# Shaping a nanobody against a histidine kinase

The target is a histidine kinase from Mesoaciditogaceae, possibly a single domain of it: MEDLRTIAEHVLDIGQNSVNAGSKNISIEFIENYHELFFSVTDDGCGMDEEMLSKIFDPFFTTKKKKFGLGLPLLKEYAELTGGYVIVDSKKEIGTSVKVKFIKNIDCQPTGNVADVFATLVISDPVVMWYIHRCKEERCYEFSSREIIDLDLTSSKIIKVIFEHFKKLEETL

The starting nanobody, numbered sequentially along its chain, is: QVQLQESGGGLVQAGGSLRLSCAASGSVSNIVFMGWYRQAPGKQREFVAISIDDDNIYAGSVKGRFTISRDNAKNTVYLQMNSLEPEDTAVYYCNVLNVLGKYWGQGTQVTVSA

The two are predicted to dock like this:
């Protein structure tokens, strides 16, 4: 369920692509200050060769249903509208990084619910090791899914605890 | 595996300058970005600056005073710190992100006396 109306929803979309790429490790950086917001999603999944990489922003070209189709073209459009950017680096059999900057001006999408997106990604595939580093100005928190490796992610009570955990982490910023 | 070596810390009077450097070695292909963080006694580690390809992002408290730069041929990131204040006193840590994970240096002490 990616509405892509907020910056956090773009992170959800890209993080899901990293899961679908067969990643064992996914790192999310999400750093903002008063003037700008930067995020990256870096994975060790299957990666892309140069031919595929040259086509990732074409909404009519996709190697798989929703893998790199509408999400990346929209992200690029929204980030560049603010004066920001989208940079994708990928190597087949090594992994992919997506680096994105928004300038916080009148054209910028709202940040959105960062806590909910992080929790949703973390519970989406329990075999993936997630690393999340989040800063607002100087204040930061980190999360590693090693903290929850032994928890039952099919339990609704455990899922609720994970969502509350990210909510409290965001409150420390 | 990435190994990071910071240098350039020291003692300086308020208003002075220092230049930190951090050389990355080991598995240095596929570096996504390099950056600087700092930790003062009794505080959490704080964001300072990150170098992303041709762009840089700074915490508000250092913007205009600190400049991050990168020499990709040497896999080295620098932090030029000008107009130093006692509140800048901290251990400064270099970090690197690649596709395999995030790596931290052991830190270099910066002390700014009044």
């Amino acid at each position: 369920m990616e509405d892509l109306r907020t910056i956090a929803e773009h992170v959800l979309d890209i993080g899901q692509n990293s899961v679908n790429a067969g990643s064992k490790n996914i790192s999310i950086e999400f750093i903002e200050n008063y003037h700008e917001l930067f995020f990256s999603v870096t994975d060790d999944g299957c990666g892309m060769d140069e031919e595929m990489l040259s086509k990732i922003f074409d909404p009519f070209f996709t190697t798989k249903k929703k893998k790199f189709g509408l999400g990346l073209p929209l992200l690029k459009e929204y980030a560049e509208l603010t004066g920001g950017y989208v940079i994708v680096d990928s190597k087949k059999e090594i992994g992919t990084s997506v680096k994105v900057k928004f300038i916080k001006n009148i054209d910028c999408q709202p940040t959105g619910n960062v806590a909910d997106v992080f929790a949703t990604l973390v519970i989406s595939d329990p075999v993936v090791m997630w690393y999340i580093h989040r800063c607002k100005e100087e204040r930061c928190y980190e999360f590693s899914s090693r903290e929850i490796i032994d928890l039952d992610l099919t339990s609704s009570k455990i899922i609720k605890v994970i969502f509350e955990h990210f909510k409290k982490l965001e409150e420390t910023l | 595996q990435v190994q990071l070596q910071e240098s350039g810390g020291g003692l300086v009077q308020a208003g002075g300058s220092l230049r930190l450097s951090c050389a990355a070695s080991g598995s240095v292909s596929n570096i996504v970005f390099m950056g600087w963080y700092r930790q003062a006694p009794g505080k959490q580690r704080e964001f300072v600056a990150i170098s992303i390809d041709d762009d840089n992002i700074y915490a508000g408290s250092v913007k205009g005073r600190f400049t991050i730069s990168r020499d990709n041929a040497k896999n080295t990131v620098y932090l030029q710190m000008n107009s130093l204040e006692p509140e800048d006193t901290a251990v400064y840590y270099c970090n690197v992100l690649n596709v395999l994970g995030k790596y931290w240096g052991q830190g270099t002490q910066v002390t700014v006396s009044a």

All structures and binding effects described here come from prediction rather than measurement.

## CDR2 and its neighbouring framework

Q: What does valine in place of the binder's Ala59 do?

A: The swap is expected to hurt, so the starting nanobody remains the working design. Ala59 rests against Glu138 in a target loop, and valine reaches Glu137 as well. However, the backbones of binder Gly60 and Ser61 lose their hydrogen bonds to those glutamates, and binder Asp55 stops packing against target Lys101. The branched side chain may nudge the neighbouring backbone out of position.

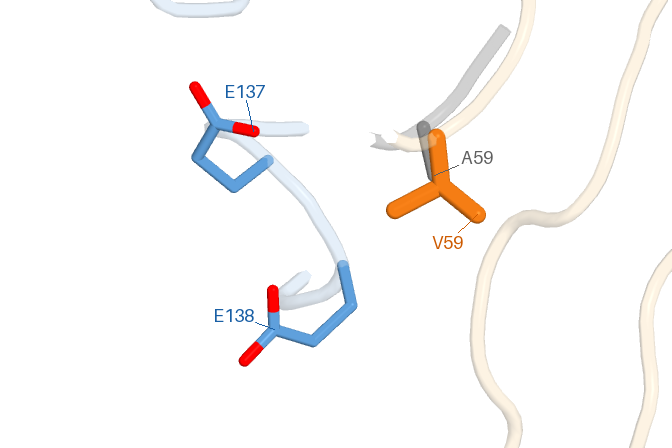
Valine in place of Ala59, with the old side chain gray, the new one orange, and target Glu137 and Glu138 blue. Dashes in these pictures mark polar contacts in a single prediction; the text goes by what most predictions agree on, which may be fewer bonds.

Q: How about tyrosine in place of the binder's Ile52?

A: The predicted effect is strongly negative. Isoleucine lies against target Phe38 and Lys99, whereas the tyrosine variant cannot be placed reliably on the target. A large, rigid ring may not fit this space.

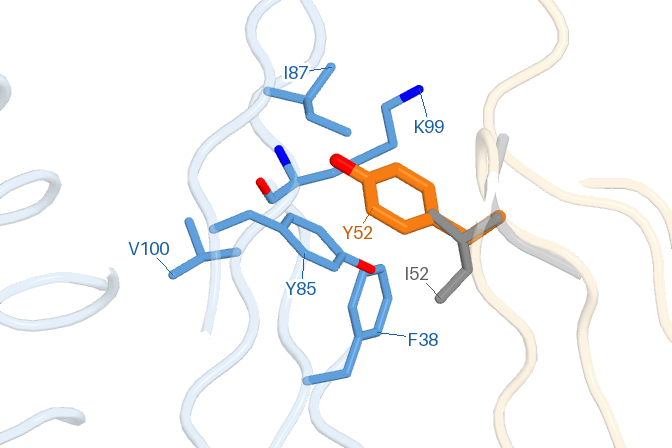
Tyrosine in place of Ile52, overlaid on the earlier pose beside target Phe38, Tyr85 and Lys99.

Q: What happens with tyrosine in place of the binder's Ala59?

A: The modelled interaction gets much weaker. Alanine's contact with target Glu138 gives way to an uncertain binding arrangement. Together with the valine result, this suggests little room beside that loop.

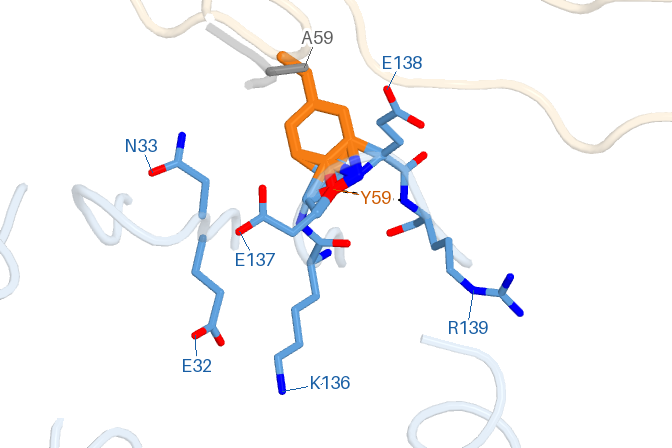
Tyrosine in place of Ala59, near target Asn33, Glu137 and Glu138.

## CDR1 and CDR3 along the target's strands

Q: How does aspartate in place of the binder's Asn30 fare?

A: It is predicted to impair binding severely. This CDR1 asparagine only grazes target Lys91 and Ile94, yet the variant has no dependable bound structure. An acid near a lysine might seem attractive, and the contacts do not explain the loss.

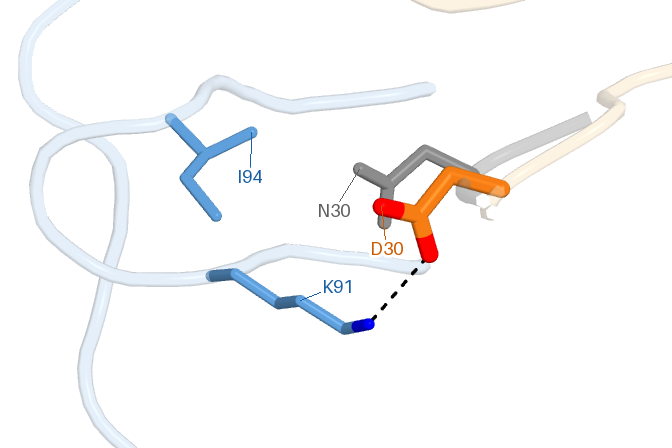
Aspartate in place of Asn30, with target Lys91 and Ile94.

Q: And arginine in place of the binder's Leu97, in CDR3?

A: This swap is expected to hurt badly. Leucine brushes target Ser27, Glu29, Ser40 and Thr42. Arginine could in principle pair with the glutamate, but no trustworthy placement emerges. Polar neighbours do not necessarily call for a polar side chain.

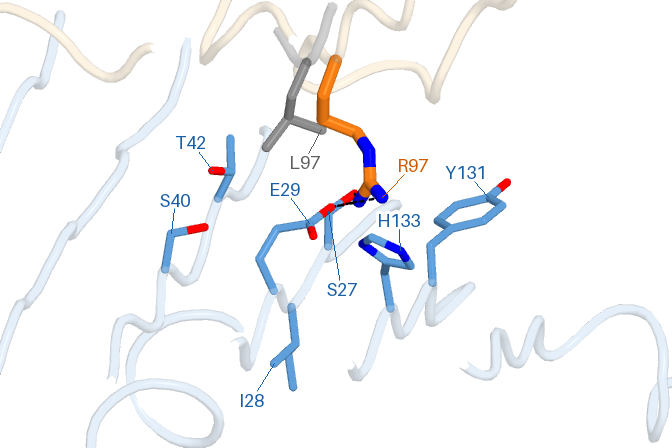
Arginine in place of Leu97, among target Ser27, Glu29, Ser40 and Thr42.

Q: What comes of tyrosine in place of the binder's Val99?

A: The modelled interaction gets stronger, and Tyr99 joins the working design. Valine touches only target Thr42, while tyrosine keeps that contact and spreads across Ile94, Gly95, Thr96 and Ser97. Binder Ile57 also gains contact with target Lys101, and binder Leu100 with target Asp44. The broad ring probably covers surface that valine is too short to reach.

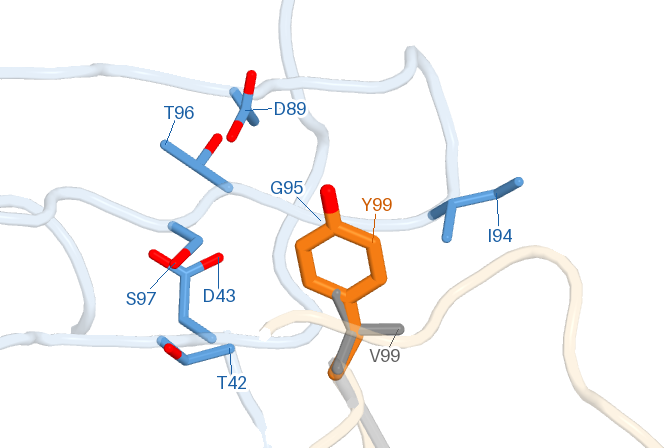
Tyrosine in place of Val99, beside target Thr42 and the stretch from Ile94 to Ser97.

## Around the target's Lys99 and Lys101

Q: What is the effect of phenylalanine in place of the binder's Asp55?

A: Predicted binding becomes far weaker. This CDR2 aspartate hydrogen-bonds to target Tyr85, forms a salt bridge with Lys101 and nestles against both. The variant's position is unresolved, plausibly because phenylalanine can supply neither polar interaction.

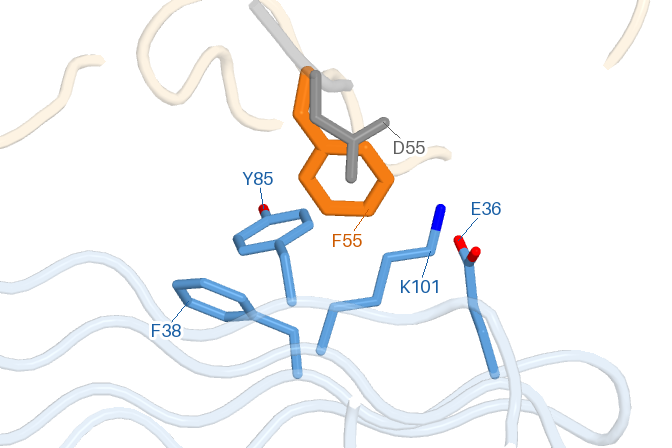
Phenylalanine in place of Asp55, near target Tyr85 and Lys101.

Q: Does leucine in place of the binder's Ile52 make a difference?

A: Yes, it is predicted to impair binding. Both isomers touch target Phe38, but binder Asp53 loses its salt bridge to target Lys99, and binder Ile57 loses contact with target Glu36. Asp53 also escapes the like charge of target Asp89, apparently too little compensation. Isoleucine's particular shape may help position the rest of CDR2.

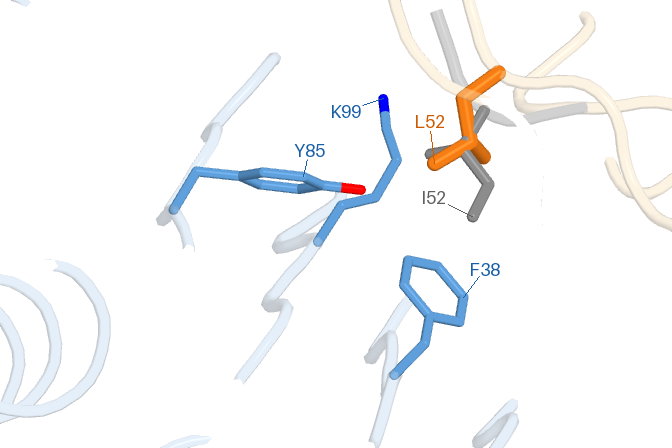
Leucine in place of Ile52, with target Phe38, Tyr85 and Lys99.

Q: What about alanine in place of the binder's Val32?

A: A large negative effect is predicted. This CDR1 valine sits against target Ser97 and Lys99, and with alanine the binding geometry becomes unclear. Trimming the side chain probably removes useful packing.

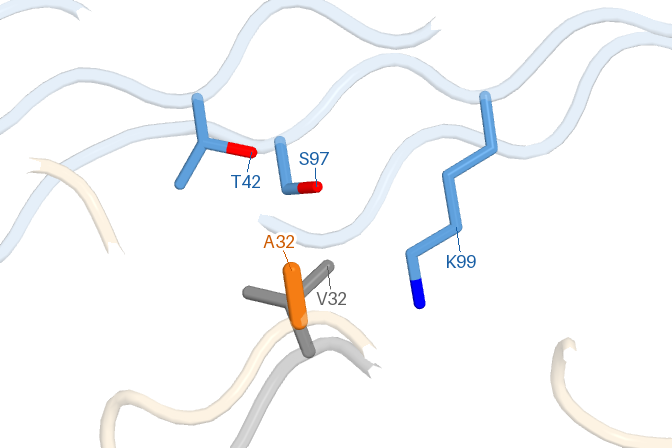
Alanine in place of Val32, near target Thr42, Ser97 and Lys99.

## Polar surfaces facing CDR3 and CDR2

Q: How does the design respond to glutamine in place of the binder's Leu97?

A: The modelled interaction weakens sharply. Leucine's light contacts with target Ser27, Glu29, Ser40 and Thr42 are replaced by no reliable arrangement. Since glutamine is neutral, charge alone is unlikely to explain this position's sensitivity.

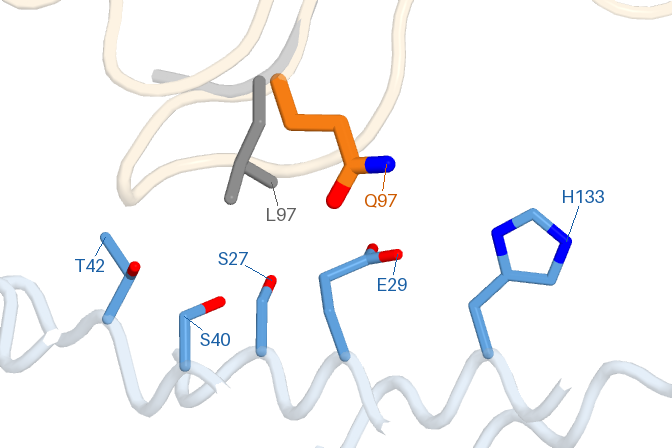
Glutamine in place of Leu97, overlaid on the earlier pose near target Ser27, Glu29 and Thr42.

Q: What does asparagine in place of the binder's Ala59 bring?

A: Its predicted effect is negative. Asparagine keeps the contact with target Glu138, but binder Gly60 loses its backbone hydrogen bond to target Glu137, and binder Ile57 parts from target Glu36 and Lys101. Valine, tyrosine and asparagine are all larger than alanine, which points to size as the problem.

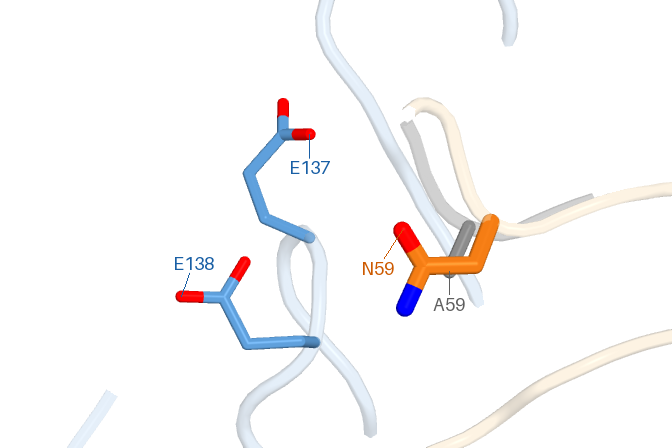
Asparagine in place of Ala59, beside target Glu137 and Glu138.

Q: What follows from aspartate in place of the binder's Leu97?

A: It is expected to hurt greatly. Where leucine makes only glancing contacts, aspartate puts a negative charge close to target Glu29. Binder Tyr99 loses contact with target Ser97, and binder Lys102 loses its hydrogen bond to target His133. Repulsion likely contributes, though the arginine and glutamine results suggest a broader need for a nonpolar side chain.

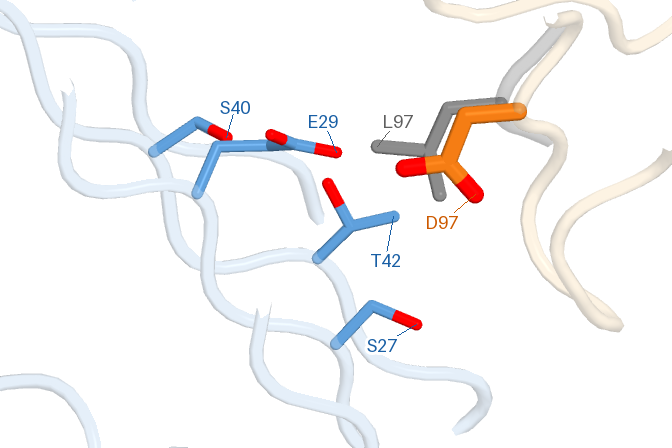
Aspartate in place of Leu97, with target Ser27, Glu29, Ser40 and Thr42.

Q: And tyrosine in place of the binder's Asp55?

A: Binding is predicted to suffer heavily, and the complex cannot be modelled with confidence. Tyrosine might hydrogen-bond to target Tyr85 as aspartate does, but it cannot replace the salt bridge to target Lys101. As with phenylalanine, lost charge, added bulk or both could be responsible.

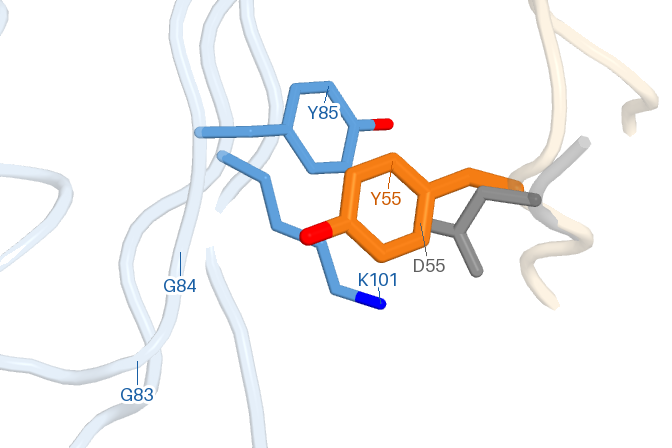
Tyrosine in place of Asp55, overlaid on the earlier pose beside target Tyr85 and Lys101.

## The strands around the target's Phe38 and Thr42

Q: How does methionine in place of the binder's Ile57 turn out?

A: It is predicted to improve binding, and the working design now carries Met57 alongside Tyr99. Isoleucine contacts target Glu36, Phe38 and Lys101. Methionine keeps Glu36 and trades the others for target Ile31 and Glu32. Its flexible, unbranched chain may settle more comfortably against that strand.

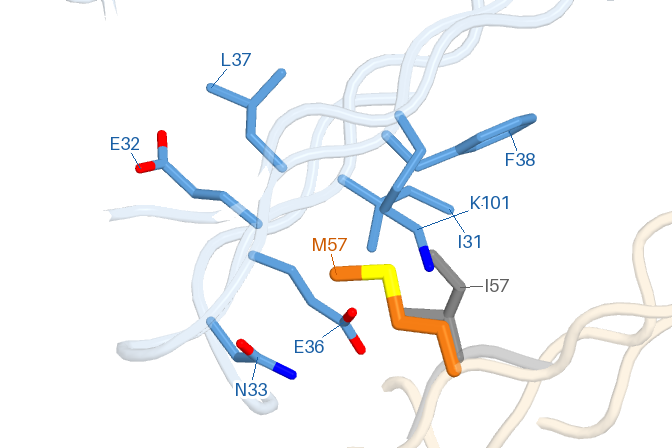
Methionine in place of Ile57, among target Ile31, Glu32, Glu36, Phe38 and Lys101.

Q: What changes with threonine in place of the binder's Asn98?

A: Predicted binding stays about the same, so the swap is not kept. Either CDR3 side chain merely skims target Thr42. Elsewhere in this round, binder Ile50 gains contact with target Phe38 while binder Asn30 loses a hydrogen bond to target Lys91, changes that may offset each other.

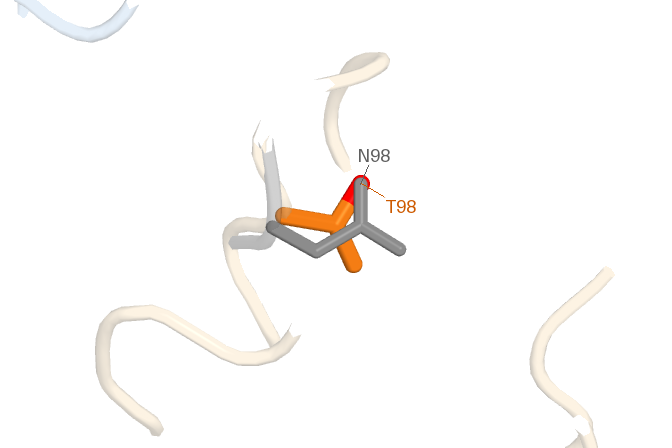
Threonine in place of Asn98, with no target residue near enough to draw.

Q: What happens with valine in place of the binder's Phe33?

A: The swap is expected to help, and it enters the working design. In CDR1, phenylalanine touches target Glu29 and Phe38, while valine keeps only Phe38. Binder Val32 now meets target Thr42, and binder Ile50 meets target Ile31 and Phe38. Hydrogen bonds from binder Asn30 to target Lys91 and binder Tyr37 to target His133 disappear, as does the contact of binder Tyr99 with target Ile94. The smaller residue may let its neighbours sit closer, outweighing those losses.

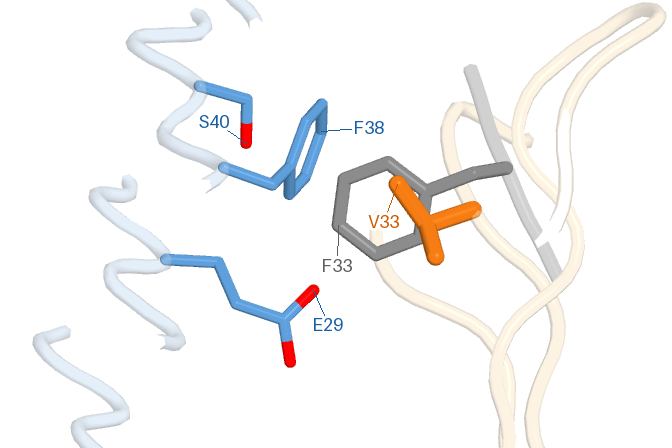
Valine in place of Phe33, near target Glu29, Phe38 and Ser40.

## The whole interface

The best design combines Val33, Met57 and Tyr99, and is predicted to bind far better than the starting nanobody.

Its sequence is: QVQLQESGGGLVQAGGSLRLSCAASGSVSNIVVMGWYRQAPGKQREFVAISIDDDNMYAGSVKGRFTISRDNAKNTVYLQMNSLEPEDTAVYYCNVLNYLGKYWGQGTQVTVSA

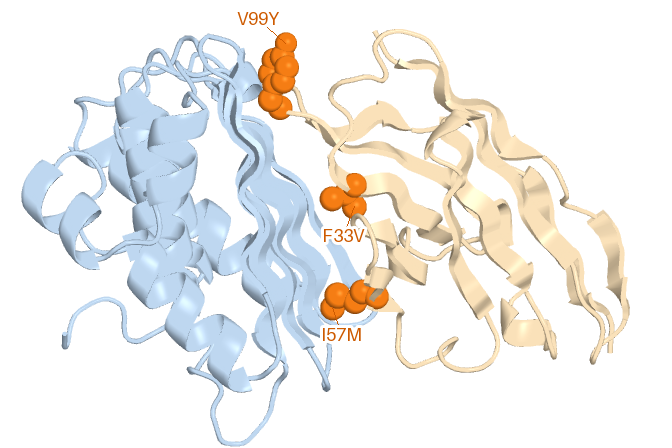
The final complex, with the target pale blue, the binder pale orange, and side chains that differ from the start as orange spheres.

The predictions favor a closely fitted nonpolar patch over target Ile31 and Phe38, supplied by binder Val33, Phe47, Ile50, Ile52 and Met57. Shape matters: compact valine suits position 33, flexible methionine suits 57, and isoleucine is preferred to leucine or tyrosine at 52. Nearby, binder position 32 favors valine over alanine.

Around that patch, the models favor complementary charges, pairing binder Asp53 with target Lys99, binder Asp55 with target Lys101, and binder Lys102 with target Glu29. The framework contributes too, with binder Tyr37 hydrogen-bonding to target Glu29, and binder Phe47 and Ser61 to target Glu138.

In CDR3, the predictions favor nonpolar leucine at 97 and a broad tyrosine ring at 99. The ring's partners vary between models: in the final complex it lies against target Asn25, Thr42, Asp43 and Asp44, while the CDR3 backbone hydrogen-bonds to target Ser27.

The binder changes that the predictions advise against are enlarging Ala59, making Leu97 polar or charged, replacing Asp55 with an aromatic residue, and putting aspartate at position 30.